# Side-chain replacements at the interface of a nanobody with FlbD

The target is FlbD, a bacterial flagellar protein, represented here by a sequence that may be a single domain of it. The site consists of β-strands and adjoining loops, which present aromatic side chains, lysines and backbone groups available for hydrogen bonding.

Target sequence: MIKLTGFNHKPFFINNELIEKIESTPDTVVTLTSGKKFVVIESPEEIISRIVDFKRKYTLENPEVIK

Starting nanobody (VHH) sequence: QVQLQESGGGLVQAGGSLRLSCAASGGTSDISDMAWFRQAPGKAREFAAGIDLIDGTTDYEDSVKGRFTISRDNAKNTMYLQMNSLKPEDTAVYYCAALSSYWDFRSGAPVQQAYWGKGTQVTVSS

Structure prediction before any mutation:
Amino acid sequence: MIKLTGFNHKPFFINNELIEKIESTPDTVVTLTSGKKFVVIESPEEIISRIVDFKRKYTLENPEVIK
Amino acid sequence: QVQLQESGGGLVQAGGSLRLSCAASGGTSDISDMAWFRQAPGKAREFAAGIDLIDGTTDYEDSVKGRFTISRDNAKNTMYLQMNSLKPEDTAVYYCAALSSYWDFRSGAPVQQAYWGKGTQVTVSS
Repeated sequence: MIKLTGFNHKPFFINNELIEKIESTPDTVVTLTSGKKFVVIESPEEIISRIVDFKRKYTLENPEVIK
Repeated sequence: QVQLQESGGGLVQAGGSLRLSCAASGGTSDISDMAWFRQAPGKAREFAAGIDLIDGTTDYEDSVKGRFTISRDNAKNTMYLQMNSLKPEDTAVYYCAALSSYWDFRSGAPVQQAYWGKGTQVTVSS
């Protein structure tokens, strides 16, 4: 789960494993595998950074998973 | 297709006030939120103020709280930004924005789409 900020400045959490596509048009649009689309204020690069940070936390708790 | 028209920008002395307007036209029935964003020279566009058109909830970026007030006129599909106690740091292009939320029957899912105005320049002199 990662935290994002909607266009209306409301925060929400998203299951990052369900993200199919991140576009910039020039808004950032996140498309889920279900077809749902969200407009968020974070850049695609910031979203990727948050996904990486989430996976690092998992790896630190379970170092055997990543070899 | 939603079209947004800003007005009310200009040059004002520090401590002064301006009122920005944004008129929405076209397919406005699906608009769920409207907001003002601003972009200072050499900076990223940032959220300034927003209003949820369904429940009337407003939100403000911390640097403008207490000085800016967002409001709407439902009969005219018009949003306003009253800007008081203006500072030179408020100098930016101010963009009206609208969020459309609708069911996309092709994908079978709810989708969001953002629409943007062309922007209006606000300049605050010291």

All complexes described here are modeled, and the binding outcomes drawn from them are predictions, not measurements. Residues are numbered sequentially along each chain rather than by an antibody convention.

In the starting design, the binder's third complementarity-determining region (CDR3) runs along target residues Gly35 to Val39, pairs with the backbone of Lys37 and also reaches Phe7. CDR1 meets target Asn8, CDR2 meets target His9 and Lys10, and the framework contacts target Phe7, His9 and Asp27. Every replacement is in the binder, and each variant is built from and compared with the best design so far, termed the template.

## 1. p.Asp33Trp and p.Pro110Glu

The variant carrying p.Asp33Trp and p.Pro110Glu is predicted to show stronger binding than the starting design. In CDR1, Asp33 packs only against target Asn8, whereas Trp33 also reaches Phe7, plausibly because its broad indole suits an aromatic neighbor. In CDR3, Glu110 keeps the backbone hydrogen bond to target Lys37 but loses proline's packing against Lys36.

Elsewhere, binder Leu99 gains contact with target Asn8, while binder Ala35 and Ala114 lose target Phe7 and Val39, respectively. Neither replacement can be credited alone, and both enter the template.

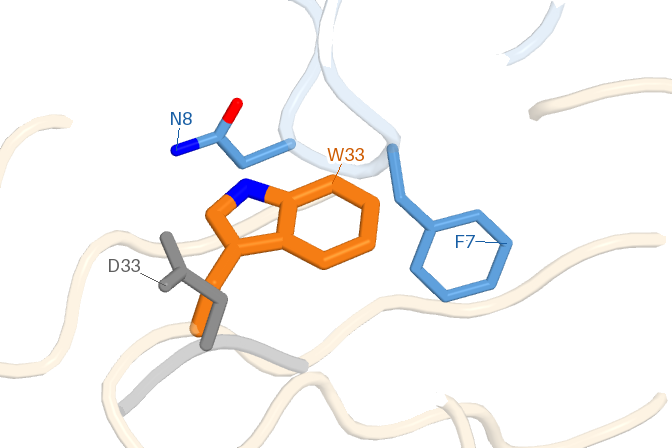
The p.Asp33Trp replacement, with the old side chain in gray, the new one in orange, and target Phe7 and Asn8 in blue. The close-ups each come from a single predicted structure, whose polar contacts are dashed; a bond that most other predictions lack is treated as absent in the text.

## 2. p.Asp59Glu

By prediction, p.Asp59Glu in CDR2 is likely an improvement. Asp59 hydrogen-bonds to target His9 in the starting design but only grazes it in the current template. Glu59 both forms the bond and packs against the histidine, suggesting that an extra methylene brings the same carboxylate within comfortable reach. It is carried forward.

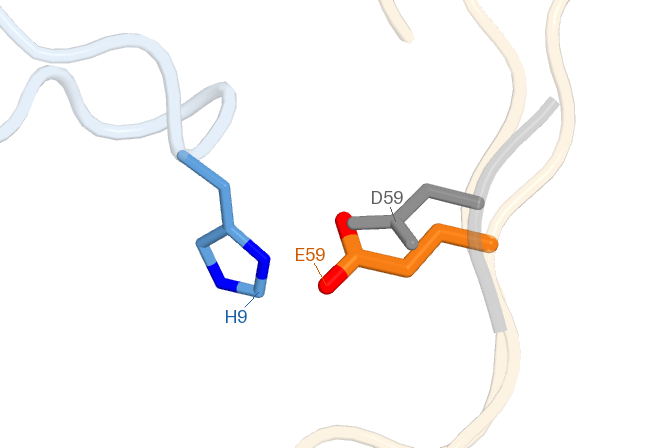
The p.Asp59Glu replacement beside target His9.

## 3. p.Ser32Ile, p.Leu99Met, p.Trp103Tyr and p.Gln113Glu

With p.Ser32Ile, p.Leu99Met, p.Trp103Tyr and p.Gln113Glu, predicted binding improves. In CDR1, Ile32 brushes target Asn8, where serine has no stable contact. In CDR3, Met99 retains leucine's packing against target Phe7 and Asn8 but gives up Val39. Position 103 still lacks a steady partner, and position 113 still only skims target Val39.

Flexible methionine may fit better around target Phe7, but the contacts do not single out a cause. All four replacements join the template.

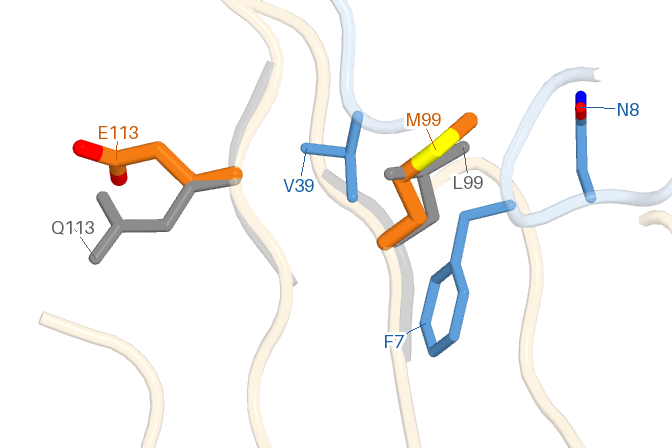
The p.Leu99Met and p.Gln113Glu replacements with target Phe7, Asn8 and Val39.

## 4. p.Trp33Asp and p.Glu110Asp

Due to p.Trp33Asp and p.Glu110Asp, the modeled interaction is severely undermined. Asp33 hydrogen-bonds to target Asn8 and packs against it but no longer covers Phe7, while Asp110 preserves the backbone bond to target Lys37. Binder Phe47 gains packing against target Asn8, binder Met99 loses it, and binder Glu59 loses its hydrogen bond to target His9.

A new polar contact seems a poor exchange for aromatic packing, although position 110 may share responsibility. The template is unchanged.

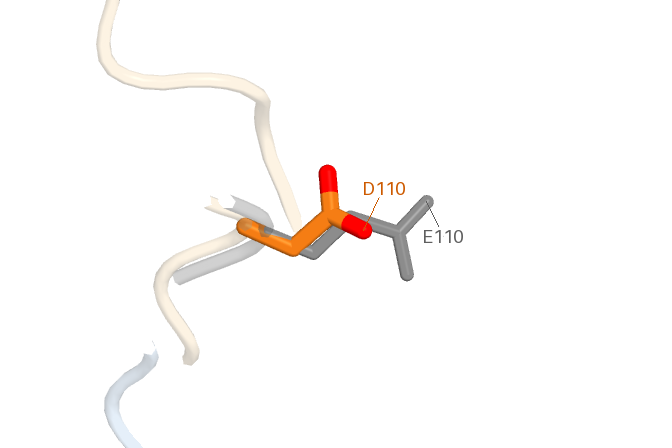
The p.Glu110Asp replacement, with no target residue close enough to be drawn.

## 5. p.Ile31Leu

Swapping in p.Ile31Leu is expected to leave the nanobody about as good a binder of FlbD. Neither isomer makes steady target contact from this CDR1 position, so rearranging the branch presumably matters little. The template keeps Ile31.

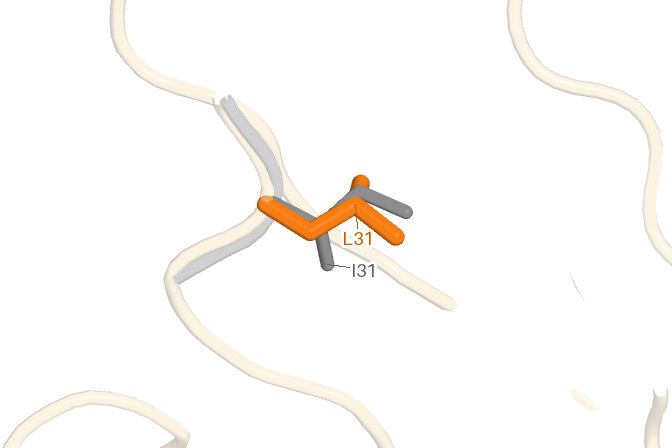
The p.Ile31Leu replacement, with no target residue near enough to appear.

## 6. p.Asp52Gln, p.Ser107Ala, p.Gln112Glu and p.Glu113Tyr

The variant combining p.Asp52Gln, p.Ser107Ala, p.Gln112Glu and p.Glu113Tyr is predicted to bind far more weakly than the template. It has no reliable pose, so only the former contacts can be described. Asp52 in CDR2 forms a salt bridge with target Lys10, which neutral glutamine cannot reproduce. Gln112 in CDR3 bonds to the backbone of target Lys37 and Val39 and lies against Phe38.

Binder Ser107 and Glu113 touch the target only lightly, making positions 52 and 112 the likelier causes. Nothing is carried forward.

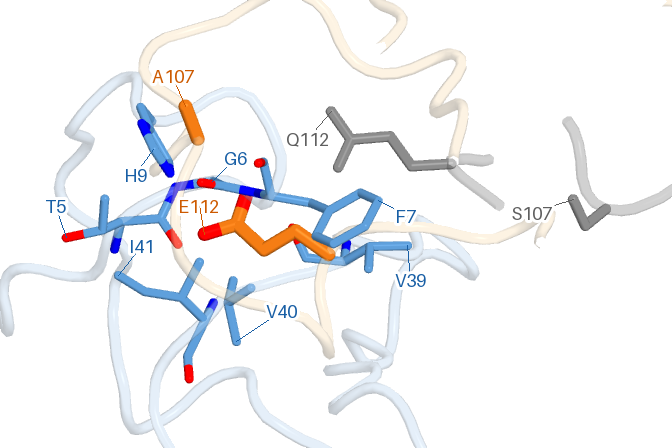
The p.Gln112Glu and p.Ser107Ala replacements, laid onto the template's pose, with target residues including Phe7, His9 and Val39.

## 7. p.Asp52Glu

In the model, p.Asp52Glu is likely a setback. Both acids form the salt bridge with target Lys10, so the contacts do not explain the difference. The longer chain may have to adopt a less favorable conformation to meet the same lysine. Asp52 stays.

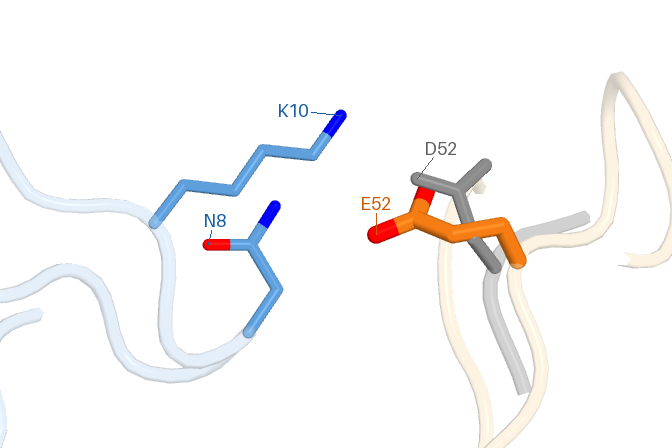
The p.Asp52Glu replacement near target Asn8 and Lys10.

## 8. p.Glu59Asp

With p.Glu59Asp, computed binding weakens. The hydrogen bond and packing against target His9 dwindle to a marginal touch. This reversal mirrors variant 2 and supports the inference that reach matters here, since the charge is unchanged. The template retains Glu59.

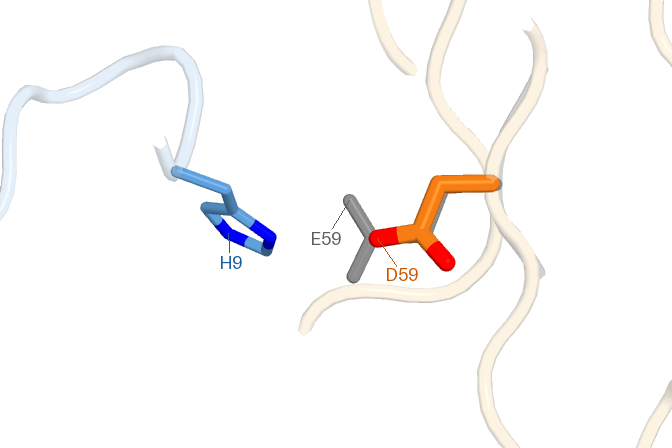
The p.Glu59Asp replacement beside target His9.

## 9. p.Trp33Tyr and p.Met99Leu

Owing to p.Trp33Tyr and p.Met99Leu, the predicted interaction is greatly weakened. Both new residues still pack against target Phe7 and Asn8, and Leu99 even regains Val39, so the list of partners does not account for the loss. Tryptophan and methionine may fill this space more closely than tyrosine and leucine, though their effects are not separated. Neither replacement is kept.

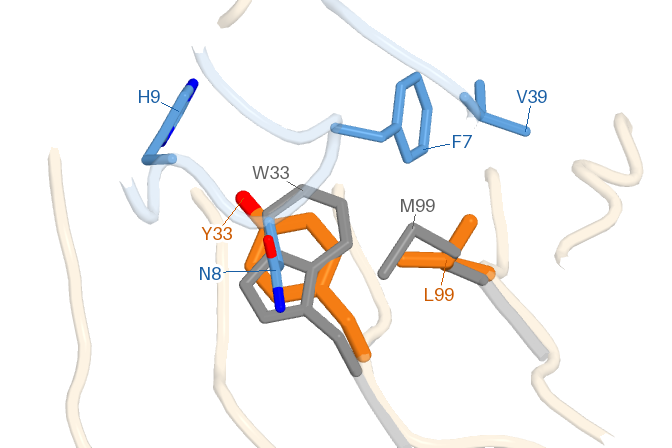
The p.Met99Leu and p.Trp33Tyr replacements with target Phe7, Asn8, His9 and Val39.

## 10. p.Ala109Glu and p.Gln112Ala

Introducing p.Ala109Glu and p.Gln112Ala into CDR3 is expected to leave a much weaker binder. The variant cannot be placed on FlbD with confidence. In the template, Ala109 sits against target Gly35 and Lys36, where glutamate may be too large despite the nearby positive charge. Alanine at 112 removes most of the side chain that meets target Phe38 and the Val39 backbone. Either change could be responsible, and both are discarded.

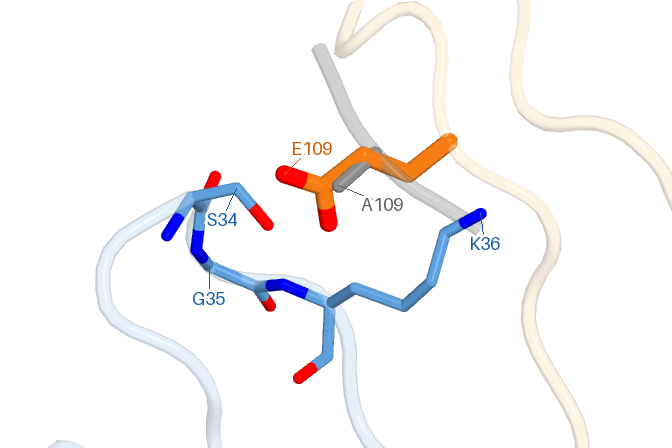
The p.Ala109Glu replacement with target Ser34, Gly35 and Lys36.

## 11. p.Trp33Tyr and p.Ser107Gln

The variant with p.Trp33Tyr and p.Ser107Gln is predicted to show much weaker binding than the template. Tyr33 keeps the packing against target Phe7 and Asn8. In CDR3, Gln107 adds target Lys37 to serine's glancing contacts with Ser34 and Gly35, and binder Gln112 gains packing against target Val39.

These contacts offer no explanation. Tyr33 is shared with variant 9, which casts suspicion on the smaller ring without isolating it. The template stands.

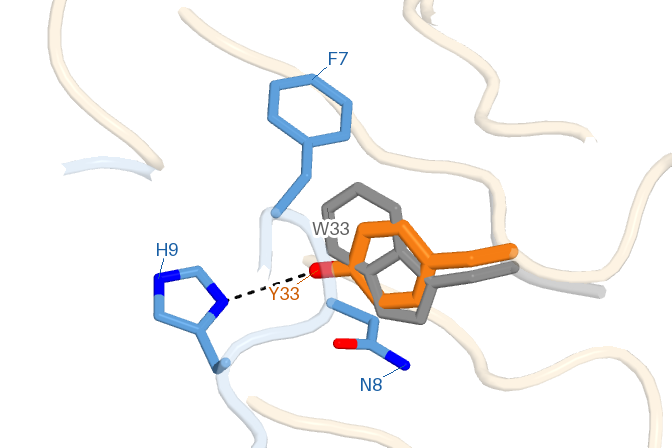
The p.Trp33Tyr replacement with target Phe7, Asn8 and His9.

## 12. p.Asp52Phe, p.Glu59Asp, p.Ser107Arg and p.Val111Met

The combination of p.Asp52Phe, p.Glu59Asp, p.Ser107Arg and p.Val111Met is predicted to be a major setback. No dependable pose emerges. Phe52 cannot form the salt bridge to target Lys10, and Asp59 is unfavorable on its own in variant 8. Arg107 introduces positive charge near a lysine-bearing target strand, while Met111 lengthens a side chain resting on target Lys37. Several penalties may add up, and none of the replacements is adopted.

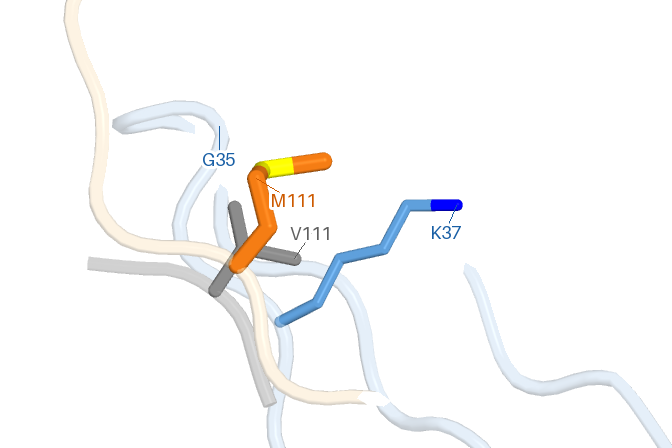
The p.Val111Met replacement beside target Gly35 and Lys37.

## 13. p.Asp52Ser and p.Asp55Tyr

With p.Asp52Ser and p.Asp55Tyr in CDR2, predicted binding weakens sharply. The variant's placement is uncertain. Because Asp55 has no steady target contact in the template, loss of the charge pairing between Asp52 and target Lys10 is the simpler explanation, although an indirect effect of Tyr55 remains possible. Both aspartates are retained.

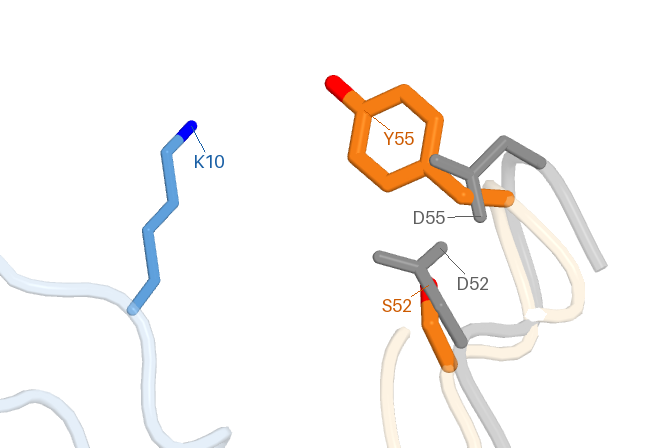
The p.Asp55Tyr and p.Asp52Ser replacements with target Lys10.

## 14. p.Val111Tyr

Due to p.Val111Tyr, the modeled interaction is strongly undermined. Tyrosine packs against target Lys37 just as valine does, so no lost contact explains the result. Position 111 lies between the CDR3 residues that pair with the target backbone, and compact, β-branched valine may support that extended conformation better than a bulky ring. Val111 remains in the template.

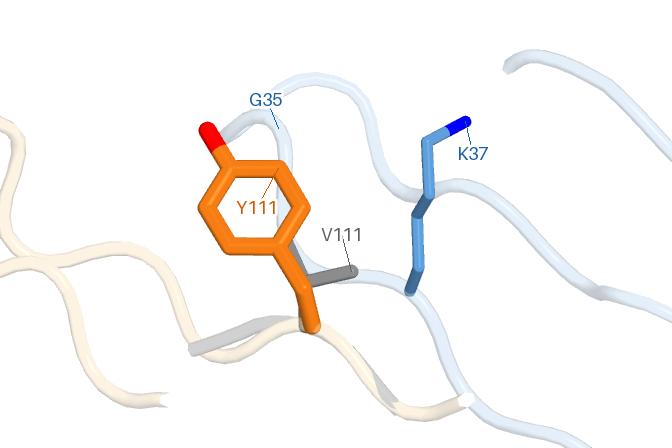
The p.Val111Tyr replacement beside target Gly35 and Lys37.

## 15. p.Trp33Met, p.Glu59Ser, p.Met99Phe and p.Ala109Gln

Swapping in p.Trp33Met, p.Glu59Ser, p.Met99Phe and p.Ala109Gln is expected to leave a far weaker binder. Without a trustworthy pose, the new contacts are unknown. Positions 33 and 99 both change shape where they cover target Phe7 and Asn8, serine is probably too short for target His9, and glutamine may crowd target Gly35 and Lys36. Their contributions cannot be separated, and the variant is set aside.

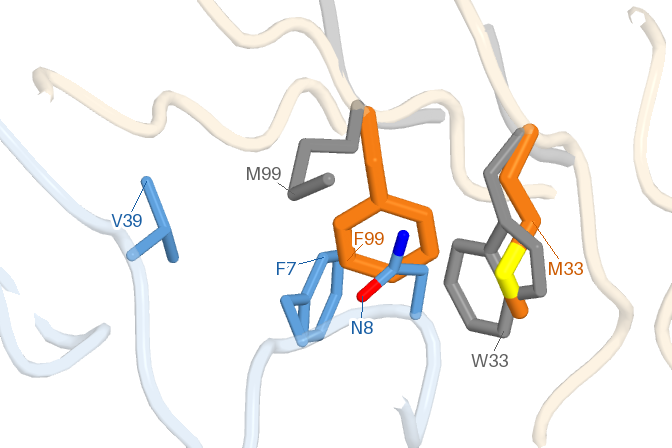
The p.Trp33Met and p.Met99Phe replacements, laid onto the template's pose, with target Phe7, Asn8 and Val39.

## 16. p.Trp33Asp, p.Glu59His, p.Ala98Leu and p.Val111Met

The variant bearing p.Trp33Asp, p.Glu59His, p.Ala98Leu and p.Val111Met is predicted to bind much more weakly than the template. Its arrangement on FlbD is unresolved. It lacks both the indole that covers target Phe7 and the carboxylate that meets His9. It also enlarges CDR3 residues Ala98, which grazes target Phe7, and Val111, which lies against target Lys37. Lost contacts and crowding may both contribute, and the template is unaltered.

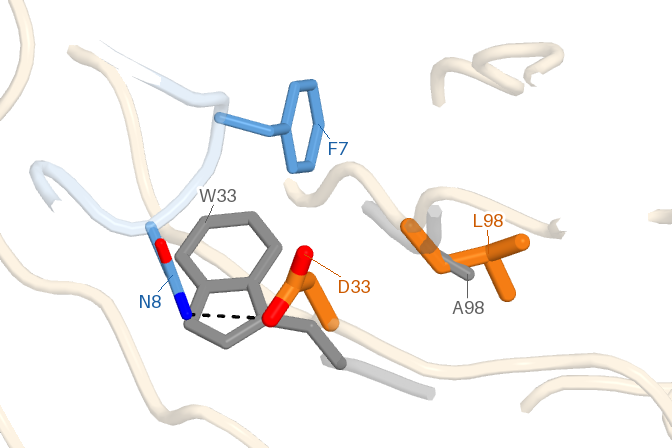
The p.Trp33Asp and p.Ala98Leu replacements with target Phe7 and Asn8.

## 17. p.Ile32Pro, p.Asp52Ser, p.Asp55Glu and p.Gln112Leu

Together, p.Ile32Pro, p.Asp52Ser, p.Asp55Glu and p.Gln112Leu are likely a large setback for predicted binding. The complex has no well-defined pose. Ser52 lacks the charge that pairs with target Lys10, and the leucine side chain at 112 cannot hydrogen-bond to the target Val39 backbone. Binder positions 32 and 55 have little or no target contact in the template, although proline could distort CDR1. None of these changes is kept.

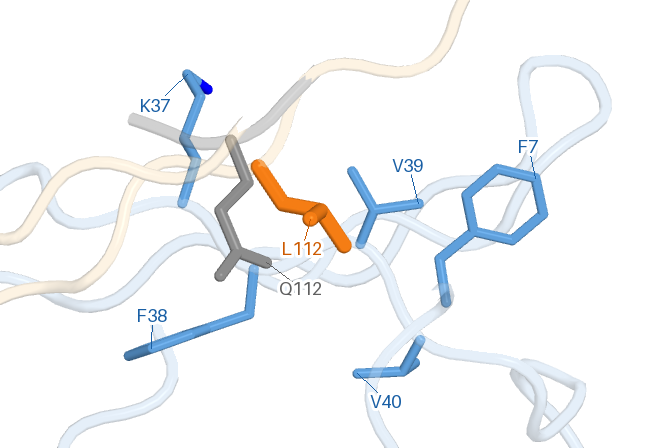
The p.Gln112Leu replacement, laid onto the template's pose, with target Phe7, Lys37, Phe38, Val39 and Val40.

## 18. p.Ile32Leu

With p.Ile32Leu, predicted binding holds roughly steady. Both residues merely brush target Asn8, consistent with a peripheral CDR1 position that accepts either aliphatic shape. The template keeps Ile32.

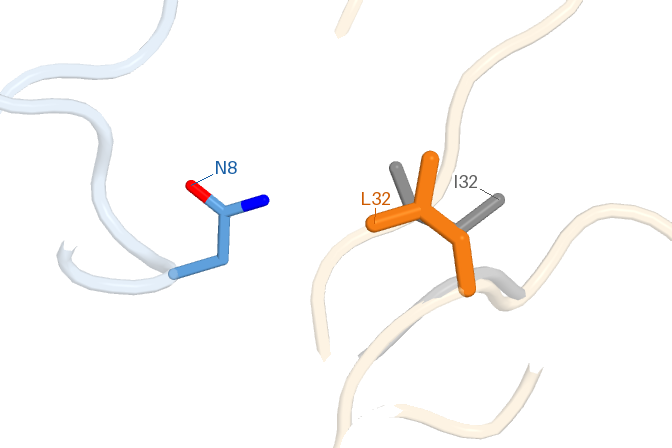
The p.Ile32Leu replacement near target Asn8.

## 19. p.Asp52Gln, p.Glu59Thr, p.Ala98Leu and p.Ala114Leu

Due to p.Asp52Gln, p.Glu59Thr, p.Ala98Leu and p.Ala114Leu, the computed interaction is heavily undermined. No convincing pose is available. CDR2 loses the acids that engage target Lys10 and His9. In CDR3, leucines replace Ala98, at the edge of target Phe7, and Ala114, which fits against target Phe7 and Asp27. The added bulk may obstruct a close approach, but no single cause is established, and the variant is not adopted.

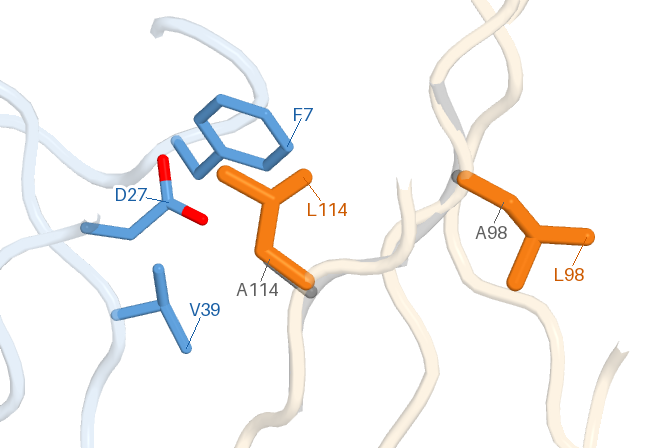
The p.Ala114Leu and p.Ala98Leu replacements, laid onto the template's pose, with target Phe7, Asp27 and Val39.

## The resulting design and the preferences of FlbD

The best design overall is variant 3, which differs from the start by p.Ser32Ile, p.Asp33Trp, p.Asp59Glu, p.Leu99Met, p.Trp103Tyr, p.Pro110Glu and p.Gln113Glu. Its predicted binding is far better than that of the starting nanobody, although its interface is modeled with only moderate confidence.

Final sequence: QVQLQESGGGLVQAGGSLRLSCAASGGTSDIIWMAWFRQAPGKAREFAAGIDLIDGTTEYEDSVKGRFTISRDNAKNTMYLQMNSLKPEDTAVYYCAAMSSYYDFRSGAEVQEAYWGKGTQVTVSS

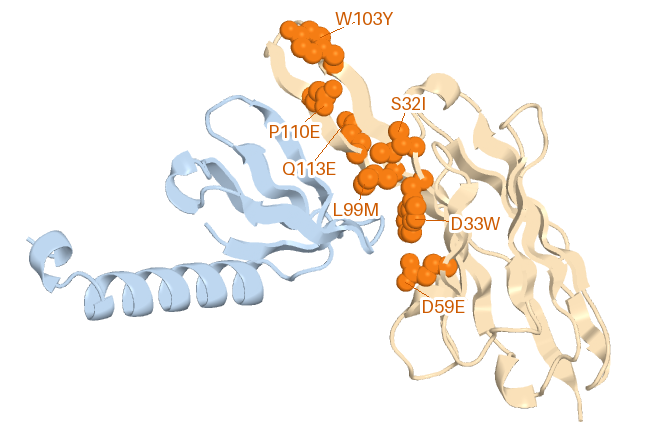
The whole final complex, with the target in pale blue, the binder in pale orange and the side chains that differ from the start as orange spheres.

Around target Phe7 and Asn8, the predictions favor a large aromatic residue and a flexible hydrophobic one, supplied by binder Trp33 and Met99, although neither is tested alone. Binder Phe37, Ala97, Ala114 and Trp116 complete the packing around that phenylalanine, and Trp116 also hydrogen-bonds to target Asp27.

In CDR2, they favor acids of particular lengths, each supported by single replacements: aspartate at 52 for target Lys10, and glutamate at 59 for target His9, against which binder Phe47 also rests. Along the target strand from Gly35 to Val39, they favor preserving the backbone pairing through binder positions 110 and 112, with compact Val111 between them. The case for small Ala109 and the amide of Gln112 rests on combined changes.

Peripheral binder positions 31 and 32 tolerate leucine in place of isoleucine. The predictions argue against lengthening the acid at 52, shortening the acid at 59 and placing tyrosine at 111. With less certainty about individual causes, they also favor avoiding a neutral residue at 52, a smaller residue at 33, loss of glutamine at 112, and added bulk at 98, 109 or 114.